The target is a tyrosine-type recombinase/integrase from Hyphomicrobiales.

Target sequence: MKADVSRYEARWPIGTKERVWLDVLLYTGLRRGDAVRLGPQHVTDGIAVIKTEKSGFTVEVTIPLLSTLVETLDAGPIAQDAYICGDRGTALTKESFENVFREACRAAKVEKSAHGLRKMGATRAANAGATVAELEAIFG

Starting binder: RYREALRAPLRRMADDPEKGAPFDDERGIVQLALFARAAAHDERAYQLLLEVVRRQREAGRISDEEFERKTALVRRIREELQ

Structure prediction before any mutation:
């Protein structure tokens, strides 16, 4: 499991768009539909606030941006209005992102789904004290 | 400045556990852990984070078991990062 994240990071180092994709998922806990919308306009003083798709855009979530994520975002590449961008430097749709992220995982020889990588990233990002059971409940 | 930016949303969440509660679904445990890491060296933010969880329990948004788990997680992260 940790080998898969390390494999991805080795293939897609800081400074690649594919690394931005991973680190946004790992260090925000956002579903892919919200992650593709997250951008600099949502951030004030290192804190992101975004309304969720699942709530019909009525409930805000607040996410402190850890220095690890900030480093990756500063290196980019990112789009003007979204951190997650494609080859053209513009934001991706949820569906396009799901496809290109799966391709990036394959290129890194990662057999686990994006779901499994998010689980391990949540453990890595959050873990000094989370139980395995609590983190596995995040499988969604 | 980051410390002040962190404390304000925690205060708002503690004061109104029904609005903007970041920890009320299956993915909320990740946001809780991110806040705990962000607050690891800020005693005021740490106490505010614990208060957010306590107020969620008081408002009936989480069970006693969830309260214990979330509180233990926050404390464990603080201990590991000290």
């Amino acid at each position: 499991m940790k080998a898969d994240v390390s494999r991805y990071e080795a293939r897609w180092p800081i400074g690649t768009k594919e690394r931005v994709w991973l680190d946004v998922l790992l260090y925000t806990g956002l579903r892919r539909g919200d992650a593709v919308r997250l951008g600099p306009q949502h951030v004030t003083d290192g804190i992101a606030v975004i309304k969720t798709e699942k709530s019909g855009f009525t409930v805000e979530v607040t996410i402190p941006l850890l220095s690890t994520l900030v480093e990756t975002l500063d290196a980019g590449p990112i789009a003007q209005d979204a951190y997650i961008c494609g080859d053209r430097g513009t934001a991706l749709t949820k569906e396009s992102f799901e496809n290109v992220f799966r391709e990036a995982c394959r290129a890194a020889k990662v057999e686990k789904s994006a779901h499994g990588l998010r689980k391990m990233g949540a453990t890595r990002a959050a873990n000094a004290g989370a139980t395995v059971a609590e983190l596995e409940a995040i499988f969604g | 400045r980051y410390r002040e930016a962190l404390r304000a949303p925690l205060r708002r969440m503690a004061d109104d556990p029904e609005k903007g509660a970041p920890f009320d679904d299956e993915r909320g445990i990740v946001q809780l852990a991110l806040f705990a890491r962000a607050a690891a060296h800020d005693e005021r933010a740490y106490q505010l984070l614990l208060e957010v969880v306590r107020r969620q329990r008081e408002a009936g948004r989480i069970s006693d078991e969830e309260f214990e788990r979330k509180t233990a997680l926050v404390r464990r992260i603080r201990e590991e990062l000290q």

All structures here are computed rather than measured, so every effect on binding is a prediction.

## Trial 1

Is predicted binding worse or better with L34N, R37L and I77V? Far worse. In the parent, the best design so far, L34 on helix 2 rests against target Y27, T28, P64 and L66, while R37 meets target L66 and A125. I77 is peripheral. The variant has no reliable placement, perhaps because polar asparagine suits that largely hydrophobic patch poorly.

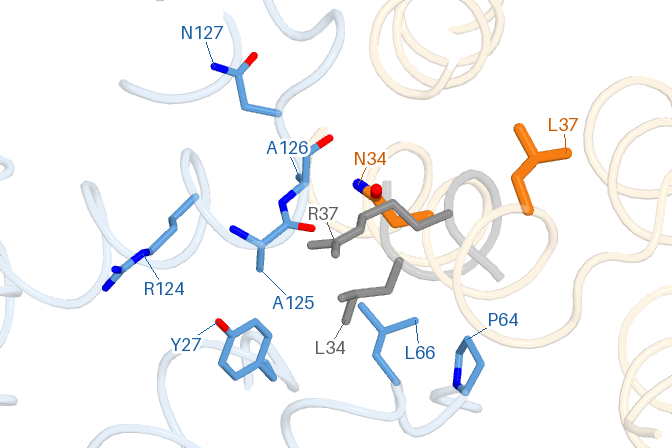
L34N and R37L overlaid on the parent's pose near target Y27, P64, L66 and A125, with old side chains gray, new ones orange and target residues blue. Each close-up shows one of several predicted models, with close polar atoms joined by dashes; the description keeps to bonds found in a majority of the models.

## Trial 2

Will D25L let the binder engage the target more strongly? No, far less strongly, by prediction. The binder's loop residue D25 forms a salt bridge with target R31. Leucine cannot replace that charge pair, which may explain why no convincing complex forms.

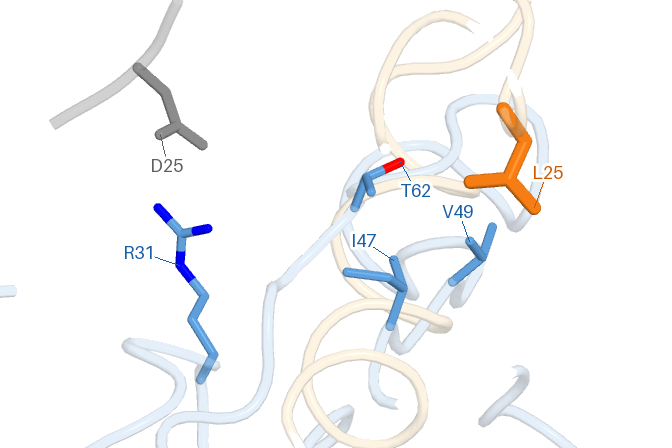
D25L overlaid on the parent's pose near target R31, I47 and T62.

## Trial 3

Real talk, is R27G bad news for binding? No, good news: predicted binding rises, and this becomes the parent. Binder R27 lay against target G29 and R31, putting positive charges close together. Glycine only grazes the target and probably relieves that repulsion. Binder E26 also gains a hydrogen bond to target H115, and binder V30 and Q31 reach target G121 and I63, respectively.

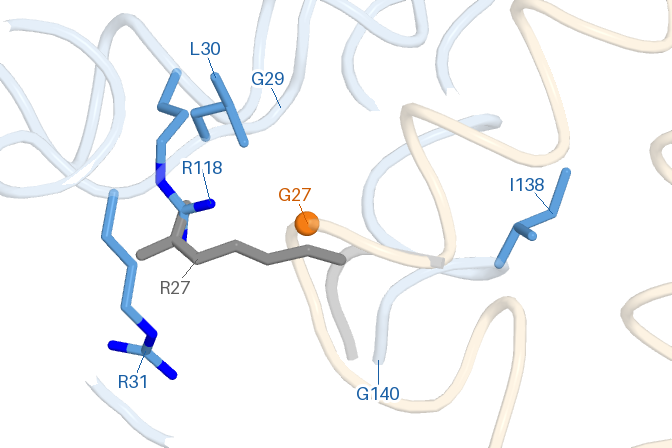
R27G near target G29, R31 and R118.

## Trial 4

Is modelled binding worse or better with F35H and R37A? Far worse. The parent's F35 covers target T62 and P64, and its R37 reaches target L66 and A125. With a more polar ring and a truncated side chain, the binder finds no dependable pose; this trial cannot divide the blame.

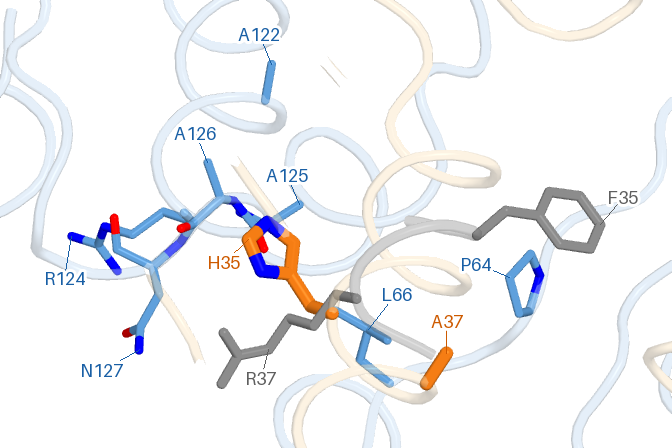
F35H and R37A overlaid on the parent's pose near target P64, L66 and A125.

## Trial 5

Will G20S strengthen the binder's grip? No, the predicted grip weakens. This loop glycine has no lasting target contact. Serine merely brushes target V59, while binder V30 loses target G121. The loop may need glycine's backbone freedom.

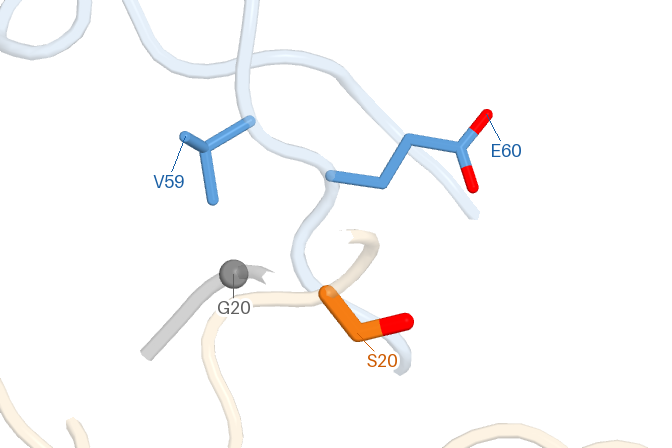
G20S near target V59 and E60.

## Trial 6

Are E26K, F35L and E80N bad news? No, predicted binding rises, and all three join the parent. Binder K26 trades glutamate's hydrogen bond to target H115 and salt bridge to R118 for simple packing on R118. Binder L35 keeps target P64 but loses T62, and binder N80 settles against target G129.

Elsewhere, binder K19 and A21 gain backbone hydrogen bonds with target E60, and binder L6 meets target I47. These gains may outweigh the losses, including L34 leaving target T28 and P64, but no single mutation can claim the credit.

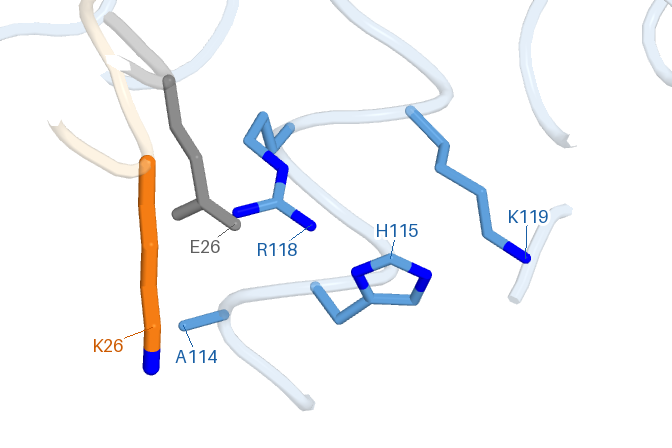
E26K near target H115, R118 and K119.

## Trial 7

Is computed binding worse or better with K26V, I29V and L35F? Worse. Binder V26 touches target R118, K119 and F139, V29 keeps target F139, and F35 regains target T62. However, the binder loses its backbone bonds to target E60 and L6's contact with target I47, which plausibly matter more than the added packing.

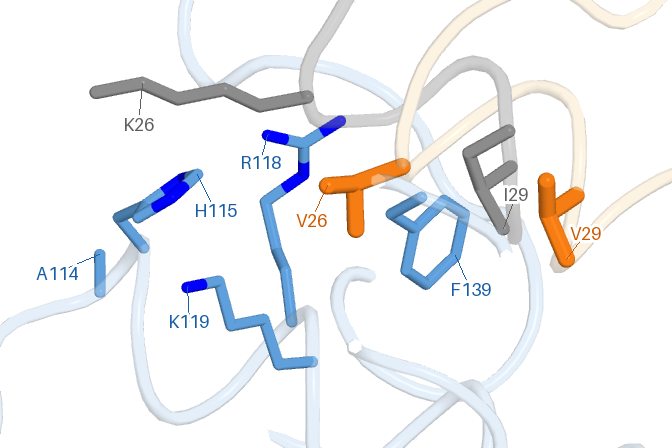
K26V and I29V near target R118, K119 and F139.

## Trial 8

Will G27N, I29L and Q31Y make the binder engage more strongly? No, predicted engagement is far weaker. Binder N27 hydrogen-bonds to target R118, and position 29 shifts from target F139 to I138. Binder Y31 still touches target V61 and I63 but loses glutamine's hydrogen bonds to the target backbone at T28 and G29. That lost anchor, or crowding at position 27, may be responsible.

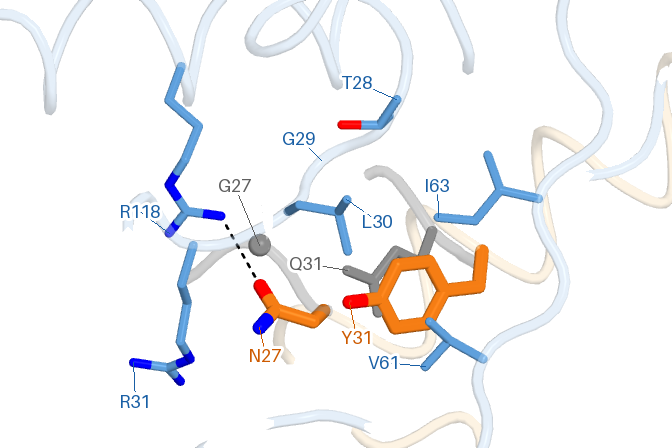
Q31Y and G27N near target T28, G29, V61, I63 and R118.

## Trial 9

Do I29M, L73V and N80G spell bad news? No, the prediction is neutral, and the parent stays. Binder M29 and V73 preserve contacts with target F139 and I138, respectively, suggesting some freedom among hydrophobic side chains. Binder G80 only skims target G129, where asparagine packed.

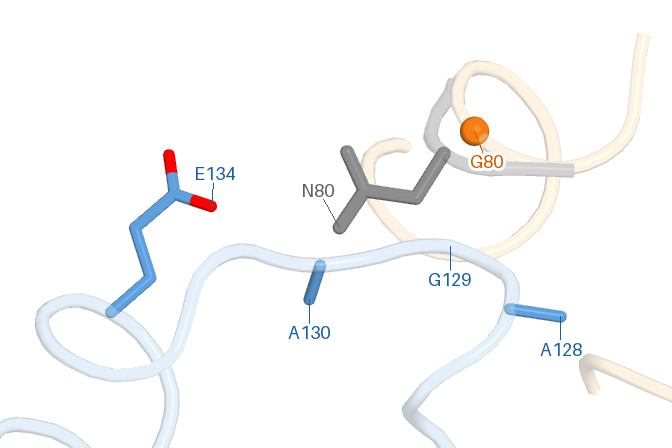
N80G near target A128 and G129.

## Trial 10

Is predicted binding worse or better with R37A? Neither; it is about unchanged, and the parent keeps R37. Arginine touches target L66, A125 and N127 and hydrogen-bonds to A125's backbone, whereas alanine makes no consistent contact. Those interactions seem dispensable, which points toward F35H in trial 4, although the parent differed then.

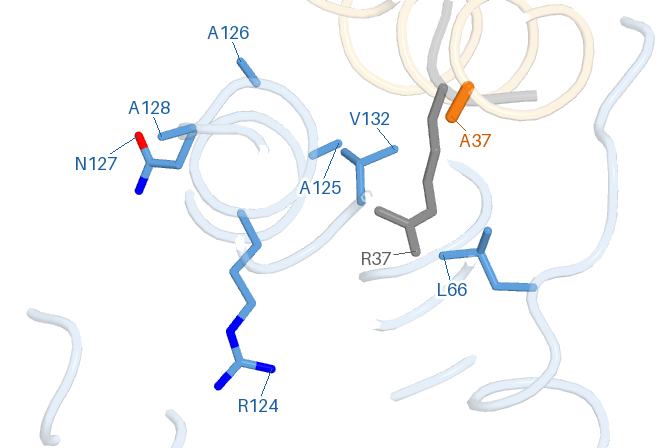
R37A near target L66, A125 and N127.

## Trial 11

Will A38L and L73K help the binder hold on more strongly? No, its modelled hold is far weaker. The parent's A38 sits against target P64 and its L73 against target I138; the variant cannot be placed with confidence. Leucine may overfill a tight space, lysine may put charge on a hydrophobic surface, or both.

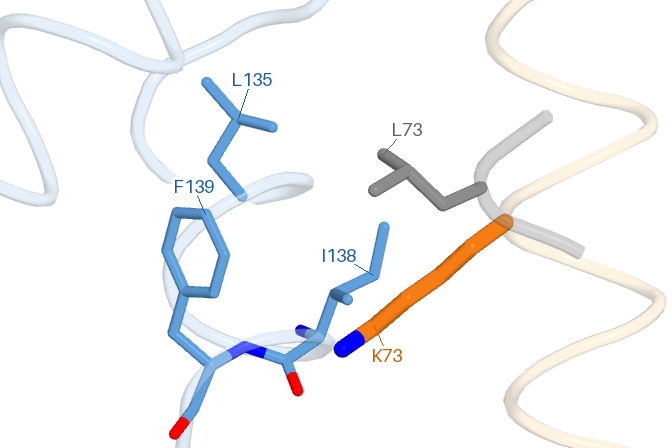
L73K overlaid on the parent's pose near target L135, I138 and F139.

## Trial 12

Honestly, are L34N, R37L and N80E bad news? Yes, predicted binding suffers greatly. Binder N34 gains a hydrogen bond to target Y27's backbone but leaves A125. Binder L37 scarcely reaches target L66, E80 loses target G129, and R76 loses its salt bridge to target E134. As in trial 1, burying polar asparagine is a plausible but unisolated cause.

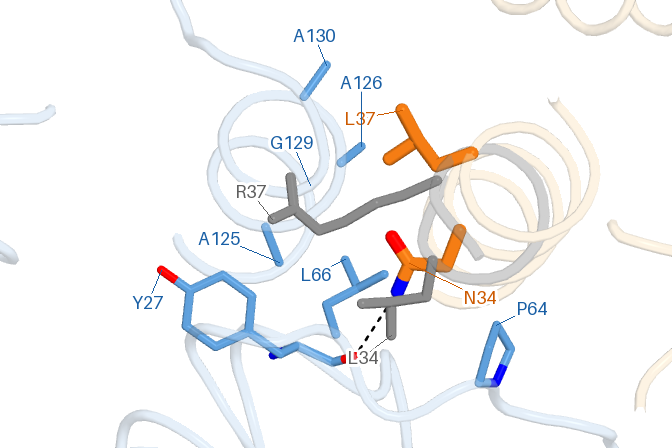
L34N and R37L near target Y27, P64, L66 and A125.

## Trial 13

Is expected binding worse or better with K19S? Neither, so the parent stays. Serine keeps the binder loop's hydrogen bond with target E60. That bond joins two backbones, which probably explains why the side chain matters little.

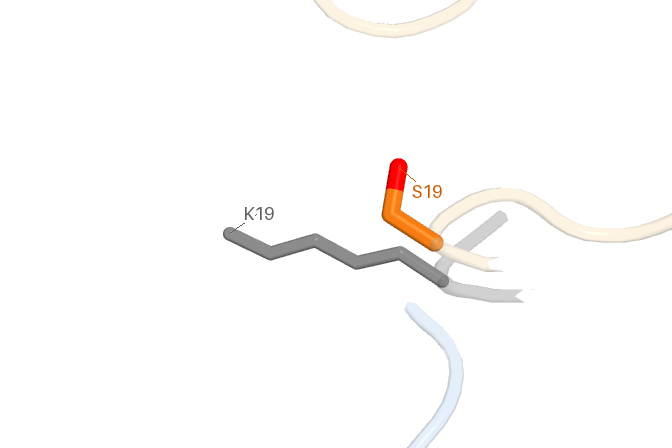
K19S, with no target residue near enough to draw.

## Trial 14

Will L34M and L35I let the binder engage more strongly? No, less strongly, the prediction says. Both keep their old partners, while M34 adds target Y27 and I35 adds target T62. Binder R12 also gains a salt bridge with target E60. The contacts do not explain the decline.

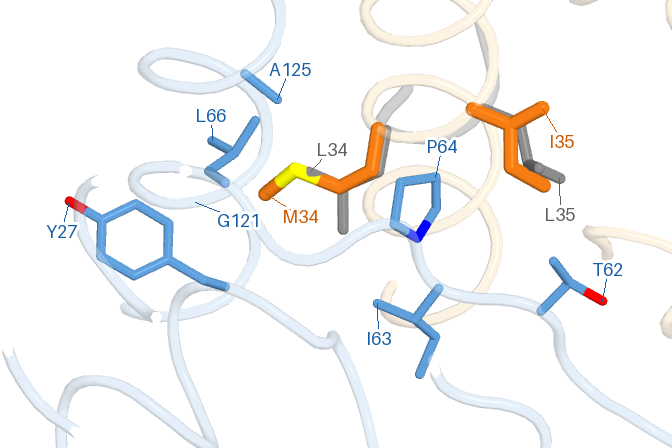
L34M and L35I near target Y27, T62, P64 and L66.

## Trial 15

Are L6K and D25Q bad news for binding? Yes, computed binding falls sharply. The binder loses L6's hydrophobic contact with target I47 and D25's salt bridge with target R31. It adopts a different pose, with K6 just grazing target E136. Either lost contact may have helped set its orientation.

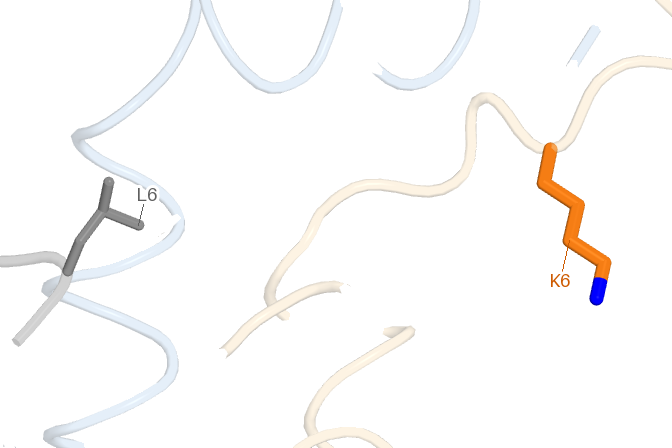
L6K with the parent overlaid on the new pose and no target residue near enough to draw.

## Trial 16

Is predicted binding worse or better with Y2M and R69E? Better, and both enter the parent. On helix 1, flexible M2 touches target G46 as well as I47, which tyrosine already reached. Binder position 69 hardly meets target I138 either way, while R76 gains packing against target E134. Either mutation could be responsible.

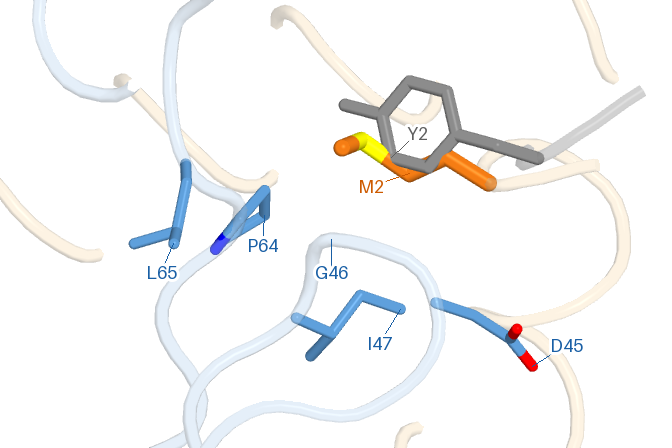
Y2M near target G46 and I47.

## Trial 17

Will G27S make the binder engage more strongly? No, predicted engagement weakens. Where glycine barely made contact, serine hydrogen-bonds to target R118 and G29's backbone. Yet binder P9 loses target T62, and V30 loses target G121. Even a small side chain here may disturb how helix 2 sits.

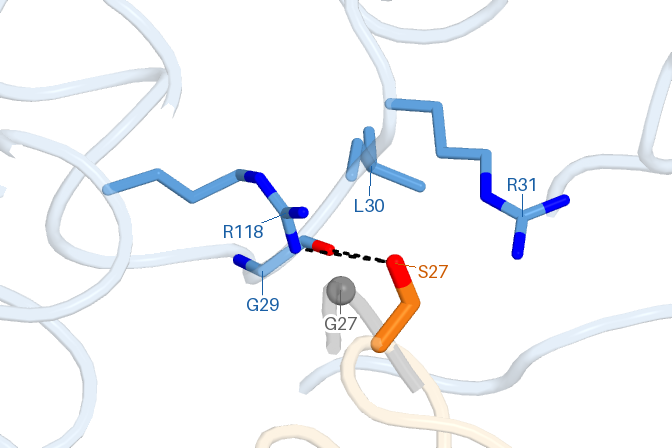
G27S near target G29, R31 and R118.

## The resulting design

Which design comes out best? The one from trial 16, carrying Y2M, E26K, R27G, F35L, R69E and E80N, with predicted binding far better than the start's.

Final binder: RMREALRAPLRRMADDPEKGAPFDDKGGIVQLALLARAAAHDERAYQLLLEVVRRQREAGRISDEEFEEKTALVRRIRENLQ

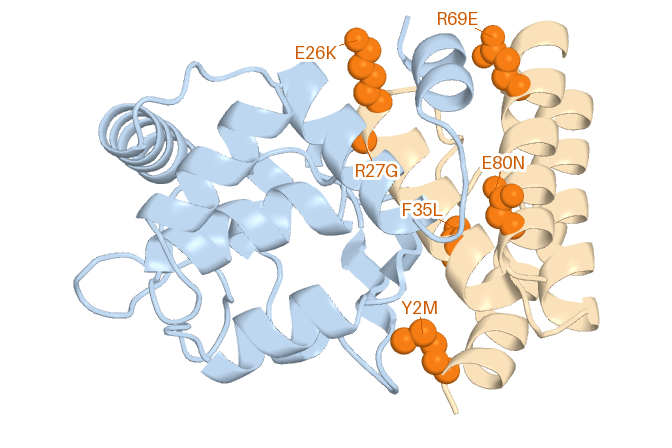
The final complex, with the target pale blue, the binder pale orange and side chains changed from the start as orange spheres.

What does this target want from a binder? Along helix 2, the predictions favor glycine at 27, beside target G29, and glutamine at 31 to bond with the target backbone at T28 and G29. They favor leucines at 34 and 35 and small alanine at 38 against target P64, L66 and A125. Binder V30, never mutated, fits against target G121 and A122.

Around that helix, they favor aspartate at 25 facing target R31 and a loop that keeps G20 and pairs its backbone with target E60. Hydrophobic side chains suit positions 2 and 6, against target I47, and 29 and 73, against target I138 and F139. The side chains at 19 and 37 appear more forgiving.

The predictions argue against any tested side chain at 27 and against removing the charge at 25. Less certainly, since these mutations came in groups, they disfavor polar residues at 34 and 35, extra bulk at 31 and 38, and lysine at 6 and 73.